Student: A lone tryptophan sits among the strands of this site, on a periplasmic fimbrial chaperone from Salmonella enterica.

The target is: MKIISFGVMAAVIFVSNSITPPVYASEQKLNLNTKSFSVKLGATRVIYHAGTVGATLSVNNPQNYPILVQSSVKAADKSSPAPFLVMPPLFRLEANQQSQLRIVRTGGDMPTDRETLQWVCVKAVPPENEPSDTQAKGATLDLNLSINVCDKLIFRRMP

The starting design, an 88-residue minibinder, is: ERITADLEIEKEPGRPYLSEAIMDIDGERYKFERELVDGEPVYKVRKAKSPDEEFDKYISKKDLNPEVLEIFKEIKENVKDFFLPPEE

A model of the two together, with the target as the first chain:
Amino acid sequence: MKIISFGVMAAVIFVSNSITPPVYASEQKLNLNTKSFSVKLGATRVIYHAGTVGATLSVNNPQNYPILVQSSVKAADKSSPAPFLVMPPLFRLEANQQSQLRIVRTGGDMPTDRETLQWVCVKAVPPENEPSDTQAKGATLDLNLSINVCDKLIFRRMP
Amino acid sequence: ERITADLEIEKEPGRPYLSEAIMDIDGERYKFERELVDGEPVYKVRKAKSPDEEFDKYISKKDLNPEVLEIFKEIKENVKDFFLPPEE
Repeated sequence: MKIISFGVMAAVIFVSNSITPPVYASEQKLNLNTKSFSVKLGATRVIYHAGTVGATLSVNNPQNYPILVQSSVKAADKSSPAPFLVMPPLFRLEANQQSQLRIVRTGGDMPTDRETLQWVCVKAVPPENEPSDTQAKGATLDLNLSINVCDKLIFRRMP
Repeated sequence: ERITADLEIEKEPGRPYLSEAIMDIDGERYKFERELVDGEPVYKVRKAKSPDEEFDKYISKKDLNPEVLEIFKEIKENVKDFFLPPEE
């Protein structure tokens, strides 16, 4: 009477489902419609001389459409605020136009015997009411790039 | 469909580089971060499943959706002009 327990349980396995889901090919070539928001900065680093009224940095919009320019100064860790302001901190820059940023010290206790490092970060963002100019047709994707460019800001007390 | 990307480019004298790319693809966010491994630049990738989640674990590129990797390659191509020398 100990042999009977298992012959019946094998019958439950008969699933005659020959339908497999279609294999989705993710290797299909992508058609990307890319719109970039970026700036070109006039220097690769900015030197802030202690005792001056500030430093300047030029900003160019190389696109054929307007951008918003958003600027700030971060400490060396790129996260903490630094005792500097960028003026203006946010503005509209028209197609192919250039403007100047002014970087001013707001205070803080800065070392007198060495240079210190900060980062000036300048981000191009889409204007709020920027419509999508392109309707996707089939496999076309709209790629919008918002590019943040960070330059070294060197605070220099040495003559 | 829309894909948005926030990119970070660090400027150095003579050789700027793409330091970071954060991509949002239909609510799935990916962060590509440049790292030097034995003096060679590599990009490591982390995923967050929602805007509220932090980027958590590194994902192998072989485990990444191939579409995401292709989009990252296109992003790198699009920012290549930041790495070119000035016009002569």

How do they meet?

Tutor: That tryptophan is the target's W119. The binder's first strand pairs with the target strand from D142 to C150 through backbone hydrogen bonds. Binder I3, L7 and I9 rest on its hydrophobic side chains, acidic binder residues pair with the target's K78 and K123, and the binder's first helix adds packing. Every structure and outcome here comes from computation, with no laboratory measurement. We compare each design with the reference, the best so far, and keep substitutions only when they improve on it.

Student: Is the binder predicted to bind better with A5S?

Tutor: No, far worse. Binder A5, in the pairing strand, makes backbone hydrogen bonds to the target's N144 and S146; with serine, no reliable pose emerges. Serine could make the same bonds, so the contacts don't explain this. Its hydroxyl may be unwelcome so near the target's leucines.

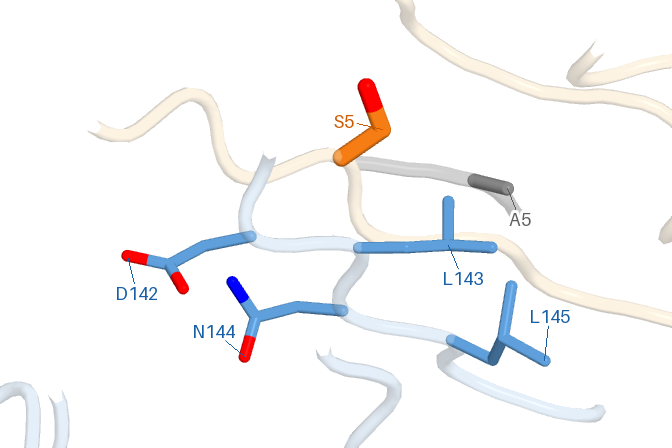
A5S overlaid on the earlier pose by target L143, N144 and L145, with the old side chain gray, the new orange and target residues blue. In every panel, a dashed line is a polar contact in that particular model; some don't hold up in repeat predictions, and the text doesn't count them.

Student: Would K11L be a predicted gain or loss?

Tutor: A large gain, and this design becomes the reference. Both side chains lie against the target's V149, and the backbone bond to C150 stays. Leucine probably suits that greasy neighbor better than a charged lysine does. The pose shifts, and binder N78 stops packing against target L145.

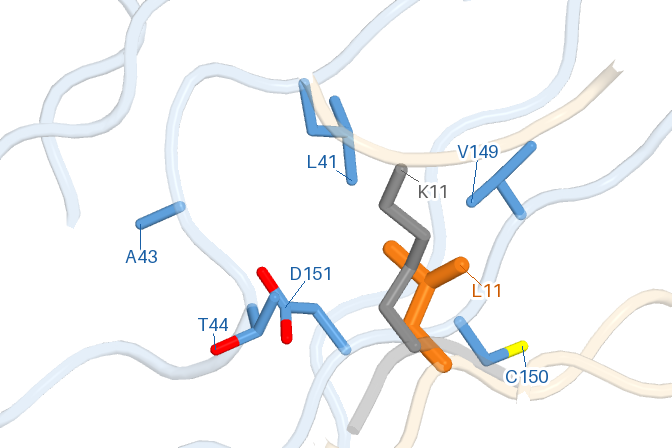
K11L beside target L41, V149 and C150.

Student: Tell me whether A5L, D6A and L84I leave predicted binding better or worse.

Tutor: Much worse. The pose changes, and binder position 5 now pairs with the target's D142 and N144, two residues out of its former register, with leucine against L141 and L143. Alanine at 6 cannot keep the salt bridge to target K123. Loop position 84 has no lasting contact either way. The slipped strand may be the trouble, but no single substitution can be blamed.

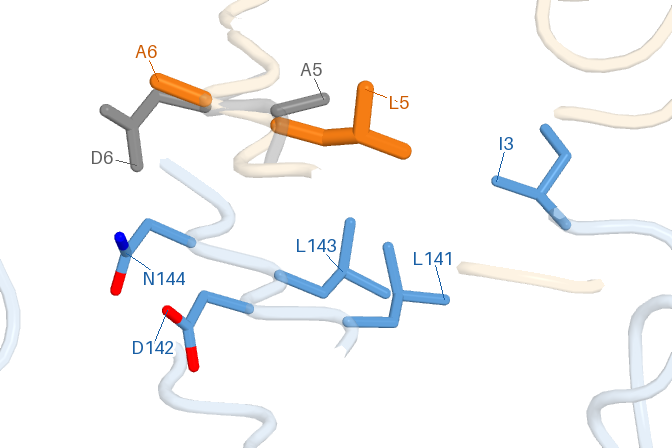
A5L and D6A near target L141 to N144, with the old binder overlaid on the new pose.

Student: Do D6N, I75L and L84A improve the prediction?

Tutor: No, it is worse. In a different pose, binder N6 hydrogen-bonds to target N144 instead of bridging to K123. In the helix, I75 lies against the target's L143 and L145, whereas leucine only grazes L143. Position 84 still holds nothing. Either weakened contact could matter.

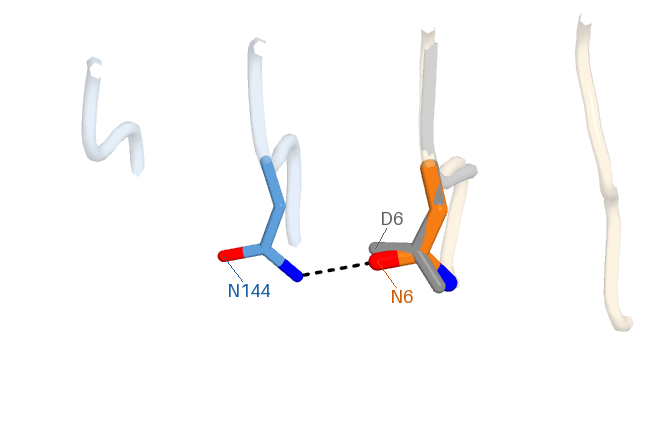
D6N by target N144, with the old binder overlaid on the new pose.

Student: Would D6L, N78D and P85T be a gain or a loss?

Tutor: A large predicted loss, with no dependable pose. Leucine removes the charge that pairs with target K123, a plausible cost. Binder N78 only brushes the target's T34 and P85 has no stable contact, though either substitution could affect the binder's own fold.

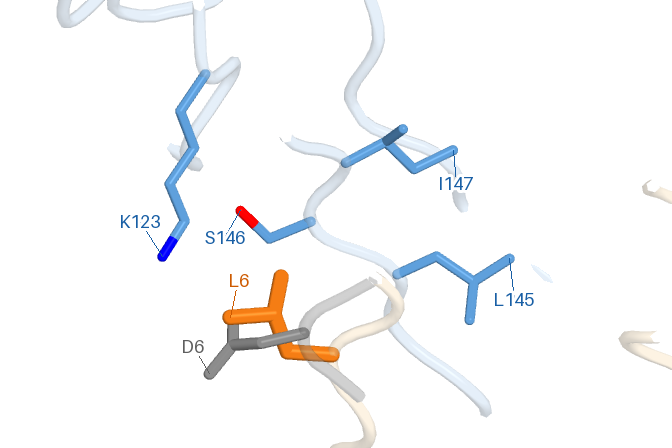
D6L overlaid on the earlier pose near target K123 and S146.

Student: Where do E12Q, I71M and F82L leave predicted binding?

Tutor: Far worse, in another pose. Binder position 12 exchanges a faint touch on target K152 for a hydrogen bond to K78 involving backbone, and 71 loses its slight contact with L30. The helix's F82 covers the target's S38 and I147, while leucine settles on L145. Losing the broad ring may hurt, but it isn't isolated.

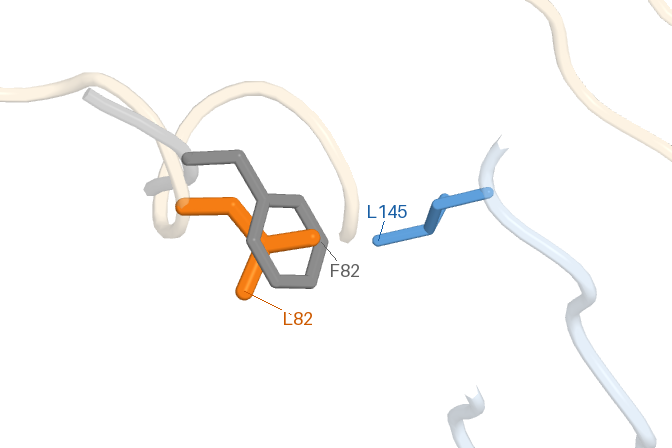
F82L by target L145, with the old binder overlaid on the new pose.

Student: Is D6S alone expected to bind better?

Tutor: No, worse. The salt bridge goes, the pose shifts, and serine hardly reaches the target's K123 or S146. With just one substitution, this suggests that position 6 benefits from a firm polar contact with that lysine.

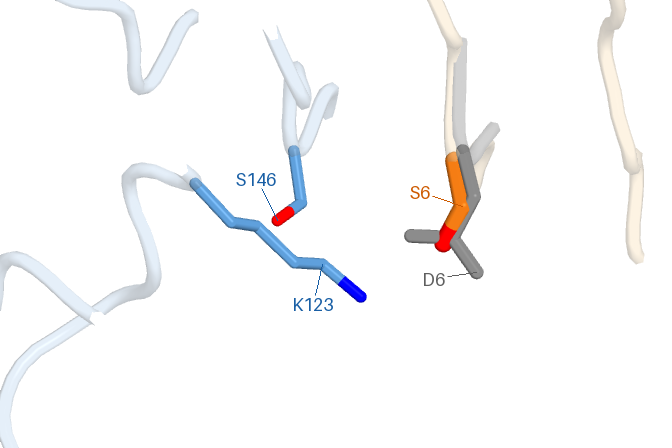
D6S with target K123 and S146.

Student: Would L7W, D81E and F83L be a gain or a loss?

Tutor: A heavy predicted loss, and no trustworthy pose. Binder L7 nestles against the target's L145 and I147 while its backbone bonds to S146 and N148. Tryptophan may be too bulky for the middle of this pairing. Positions 81 and 83 make no regular contact, but can't be ruled out.

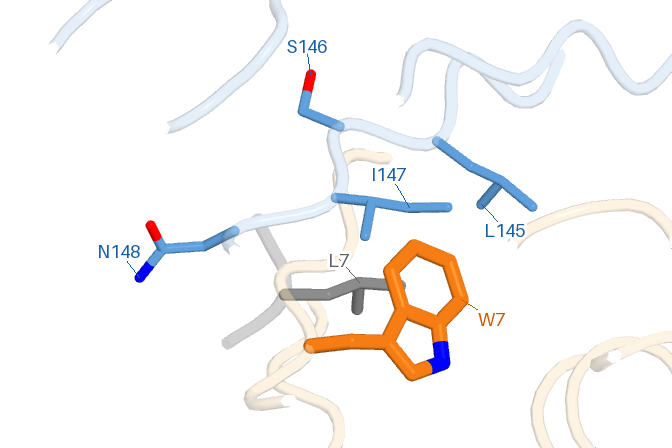
L7W near target L145 to N148.

Student: Tell me how R2A, A5M and I75V compare with the reference.

Tutor: Far worse in the prediction, again without a settled pose. Binder R2 only skims target D142. Methionine adds bulk within the paired strand, and valine shortens the helix side chain that meets the target's L143 and L145. Their effects can't be separated.

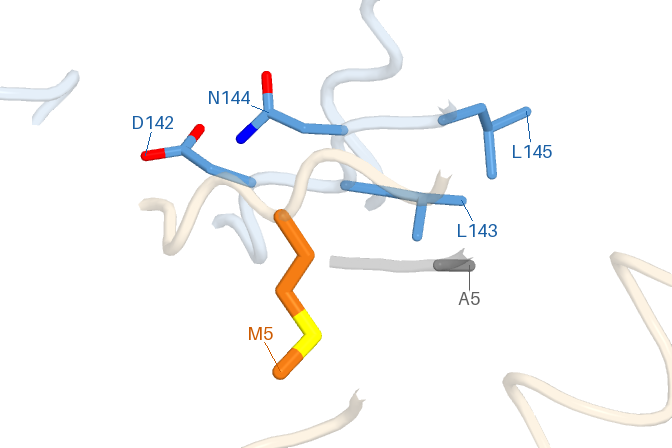
A5M overlaid on the earlier pose near target D142 to L145.

Student: Does predicted binding improve with D6E, L11P and D81G?

Tutor: No, it is much worse. Glutamate keeps the bridge to target K123 and adds a hydrogen bond to N148. Proline, lacking an amide hydrogen, rests on target C150 but loses the backbone bond to it and the packing on V149, which makes it my main suspect. Position 81 stays out of contact. As the pose shifts, binder I71 and F82 gain packing and E1 loses some.

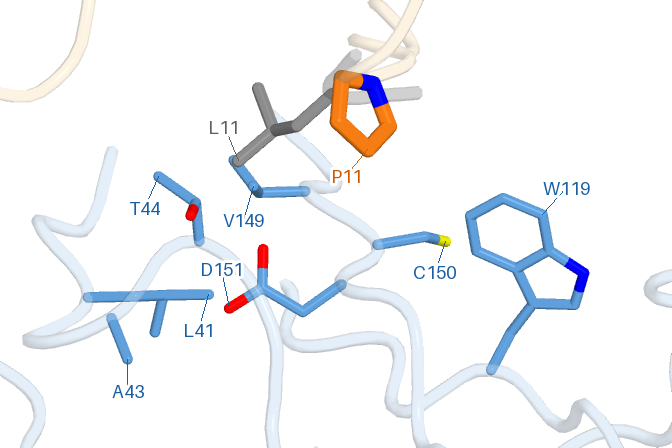
L11P near target W119, V149 and C150.

Student: Would E10W be a predicted gain or loss?

Tutor: A loss. Binder E10 lies against the target's K78 and W119 and forms a salt bridge with K78. Tryptophan spreads onto C121 and C150 too, but gives up that bridge. In the shifted pose, binder D6 and E8 also lose their salt bridges, and E8 leaves target C150. The large ring seems to gain surface at its neighbors' expense.

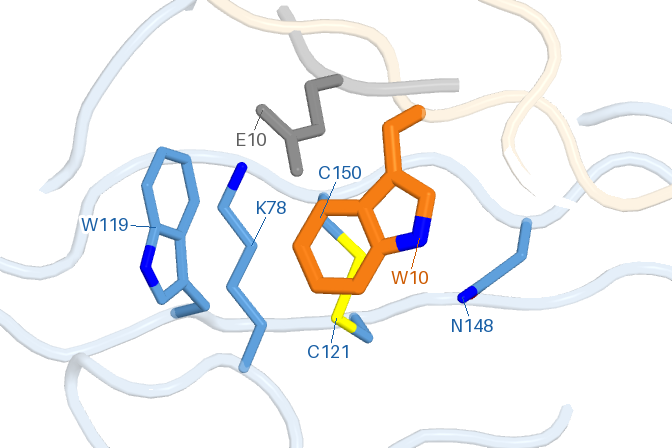
E10W among target K78, W119, C121 and C150.

Student: Tell me whether R2E leaves predicted binding better or worse.

Tutor: Far worse; no convincing pose forms. Arginine's marginal contact with target D142 doesn't account for so large an effect. One possibility is that the new negative charge is repelled by the target's D142 and nearby E130.

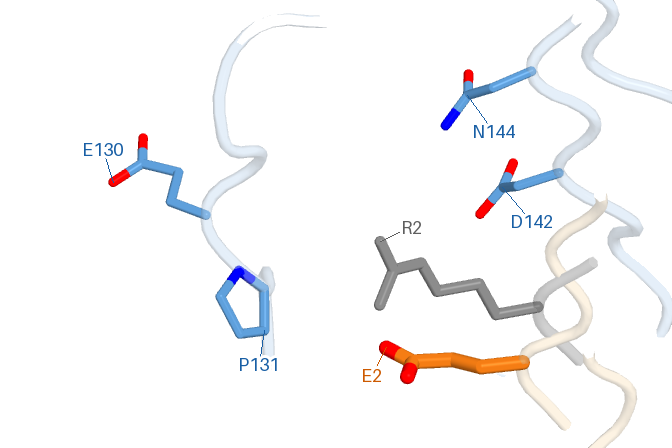
R2E near target E130, D142 and N144.

Student: Is the binder predicted to do better with E10H, E12D and F83W?

Tutor: Yes, better, and all three enter the reference. Histidine lies against the target's K78, W119 and C150, perhaps fitting more easily than tryptophan. The pose shifts: binder positions 8 and 10 lose their salt bridges to K78, but binder Y17 gains a hydrogen bond to it. D12 only grazes target K152, as E12 does, and position 83 stays clear. The credit belongs to the group.

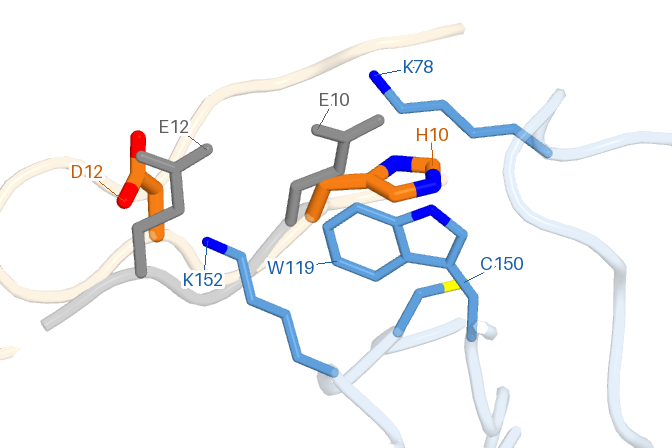
E10H and E12D with target K78, W119, C150 and K152.

Student: Would P86Q be a gain or a loss?

Tutor: Neither; predicted binding is about equal, so the reference stands. Neither side chain in this tail loop holds onto the target. Binder I75 loses its packing on target L145, with no evident cost.

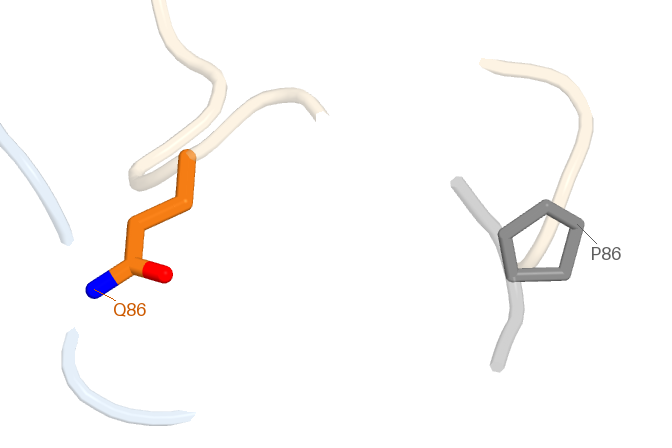
P86Q, with the old binder overlaid on the new pose and no target residue close enough to draw.

Student: Where do D6N, F82E and E88Y leave the prediction?

Tutor: Much worse, with a different pose. Binder position 6 again swaps target K123 for N144. Glutamate at 82 loses the ring's contact with target I147, and Y88 merely brushes V149. A charge is a poor match for that hydrophobic spot, though it is only one of three possible causes.

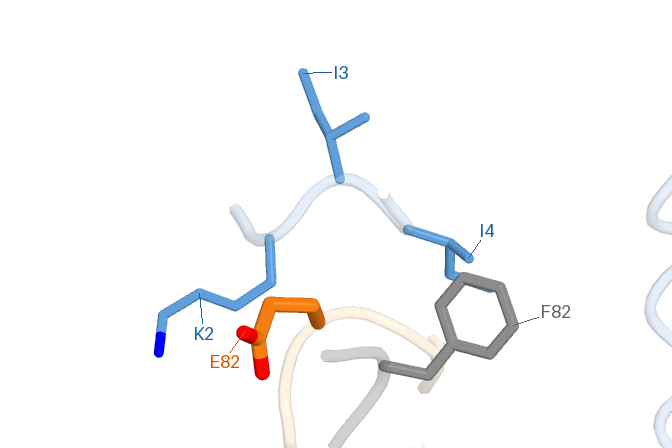
F82E near the target's K2, I3 and I4, with the old binder overlaid on the new pose.

Student: Is binding expected to improve with D6N, E67Y and K80Y?

Tutor: No, it is far worse. In the helix, tyrosine at 67 turns faint contacts into packing on the target's L30, A139 and L141, while position 80 stays unengaged. But the pose differs, and binder N6 bonds to target N144 instead of K123. The added packing apparently doesn't make up for the rearrangement.

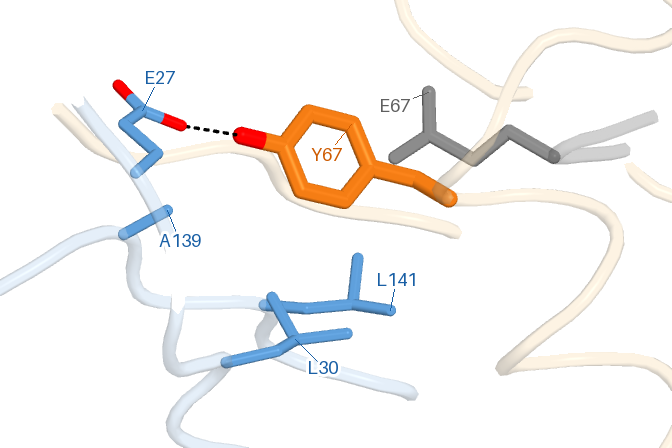
E67Y with target L30, A139 and L141.

Student: Would D6N, P13D and Y30W be a gain or a loss?

Tutor: A predicted gain, and this becomes the reference. Binder P13, in the loop after the pairing strand, hardly touches the target's R45 and K152; aspartate forms salt bridges with both. Here N6 hydrogen-bonds to target K123, so asparagine can keep that partner. Binder Y17 adds packing on target K78, and position 30 remains out of contact. The new charge pairs are the likeliest cause, though not isolated.

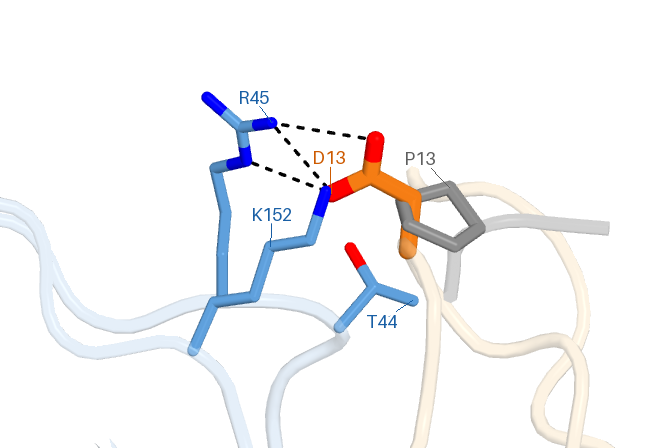
P13D beside target T44, R45 and K152.

Student: Tell me whether A5F, L7I and I75V leave predicted binding better or worse.

Tutor: Worse. Binder positions 5 and 7 keep their backbone bonds, phenylalanine adds packing on target L145, and isoleucine meets L145 and I147 as leucine does. Valine at 75 loses target L143 and only skims L145, while binder R2 and E8 gain contacts. Poorer helix packing may contribute, but the contacts give no clear answer.

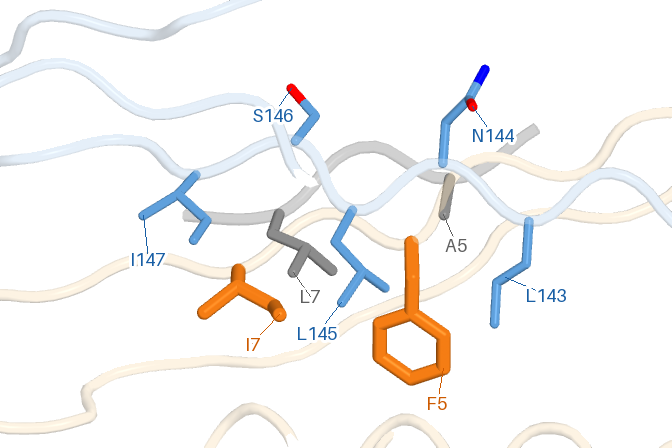
L7I and A5F along target L143 to I147.

Student: Which design comes out best, and what does this target want?

Tutor: The best carries D6N, E10H, K11L, E12D, P13D, Y30W and F83W. Its interface is modelled with confidence, and it is predicted to bind far better than the start.

Its sequence is: ERITANLEIHLDDGRPYLSEAIMDIDGERWKFERELVDGEPVYKVRKAKSPDEEFDKYISKKDLNPEVLEIFKEIKENVKDFWLPPEE

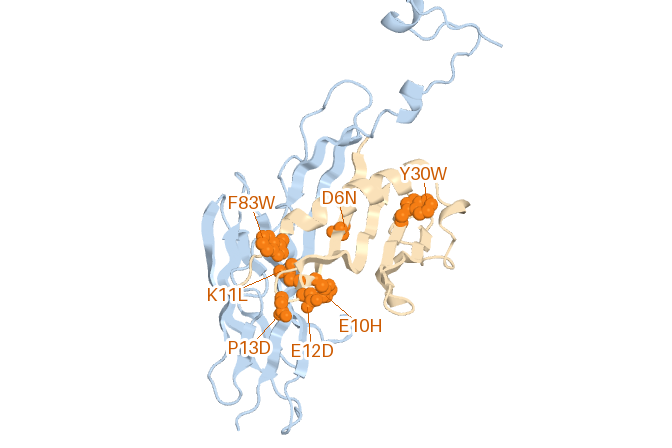
The final complex, target pale blue and binder pale orange, with side chains that differ from the start as orange spheres.

Tutor: The predictions favor a binder strand paired in register with the target's D142 to C150. Hydrophobic binder residues carry much of the interface: I3 on target L141 and L143, L7 on L145 and I147, I9 on I147, and L11 on V149, the one gain from a lone substitution. From the helix, I75 and F82 cover the target's L143 and I147.

Around that core, they favor aspartate or asparagine at binder position 6 reaching target K123, histidine at 10 against W119, and aspartates at 12 and 13 facing K152, with 13 also reaching R45. Several of these arrive in groups, so their individual worth is uncertain.

They favor keeping alanine at 5 and avoiding glutamate at 2, serine at 6 and tryptophan at 10. Less certainly, they argue against a bulky ring at 7, proline at 11, and replacing I75 or F82. Extra packing is unlikely to help if it pulls the strand away from its partners.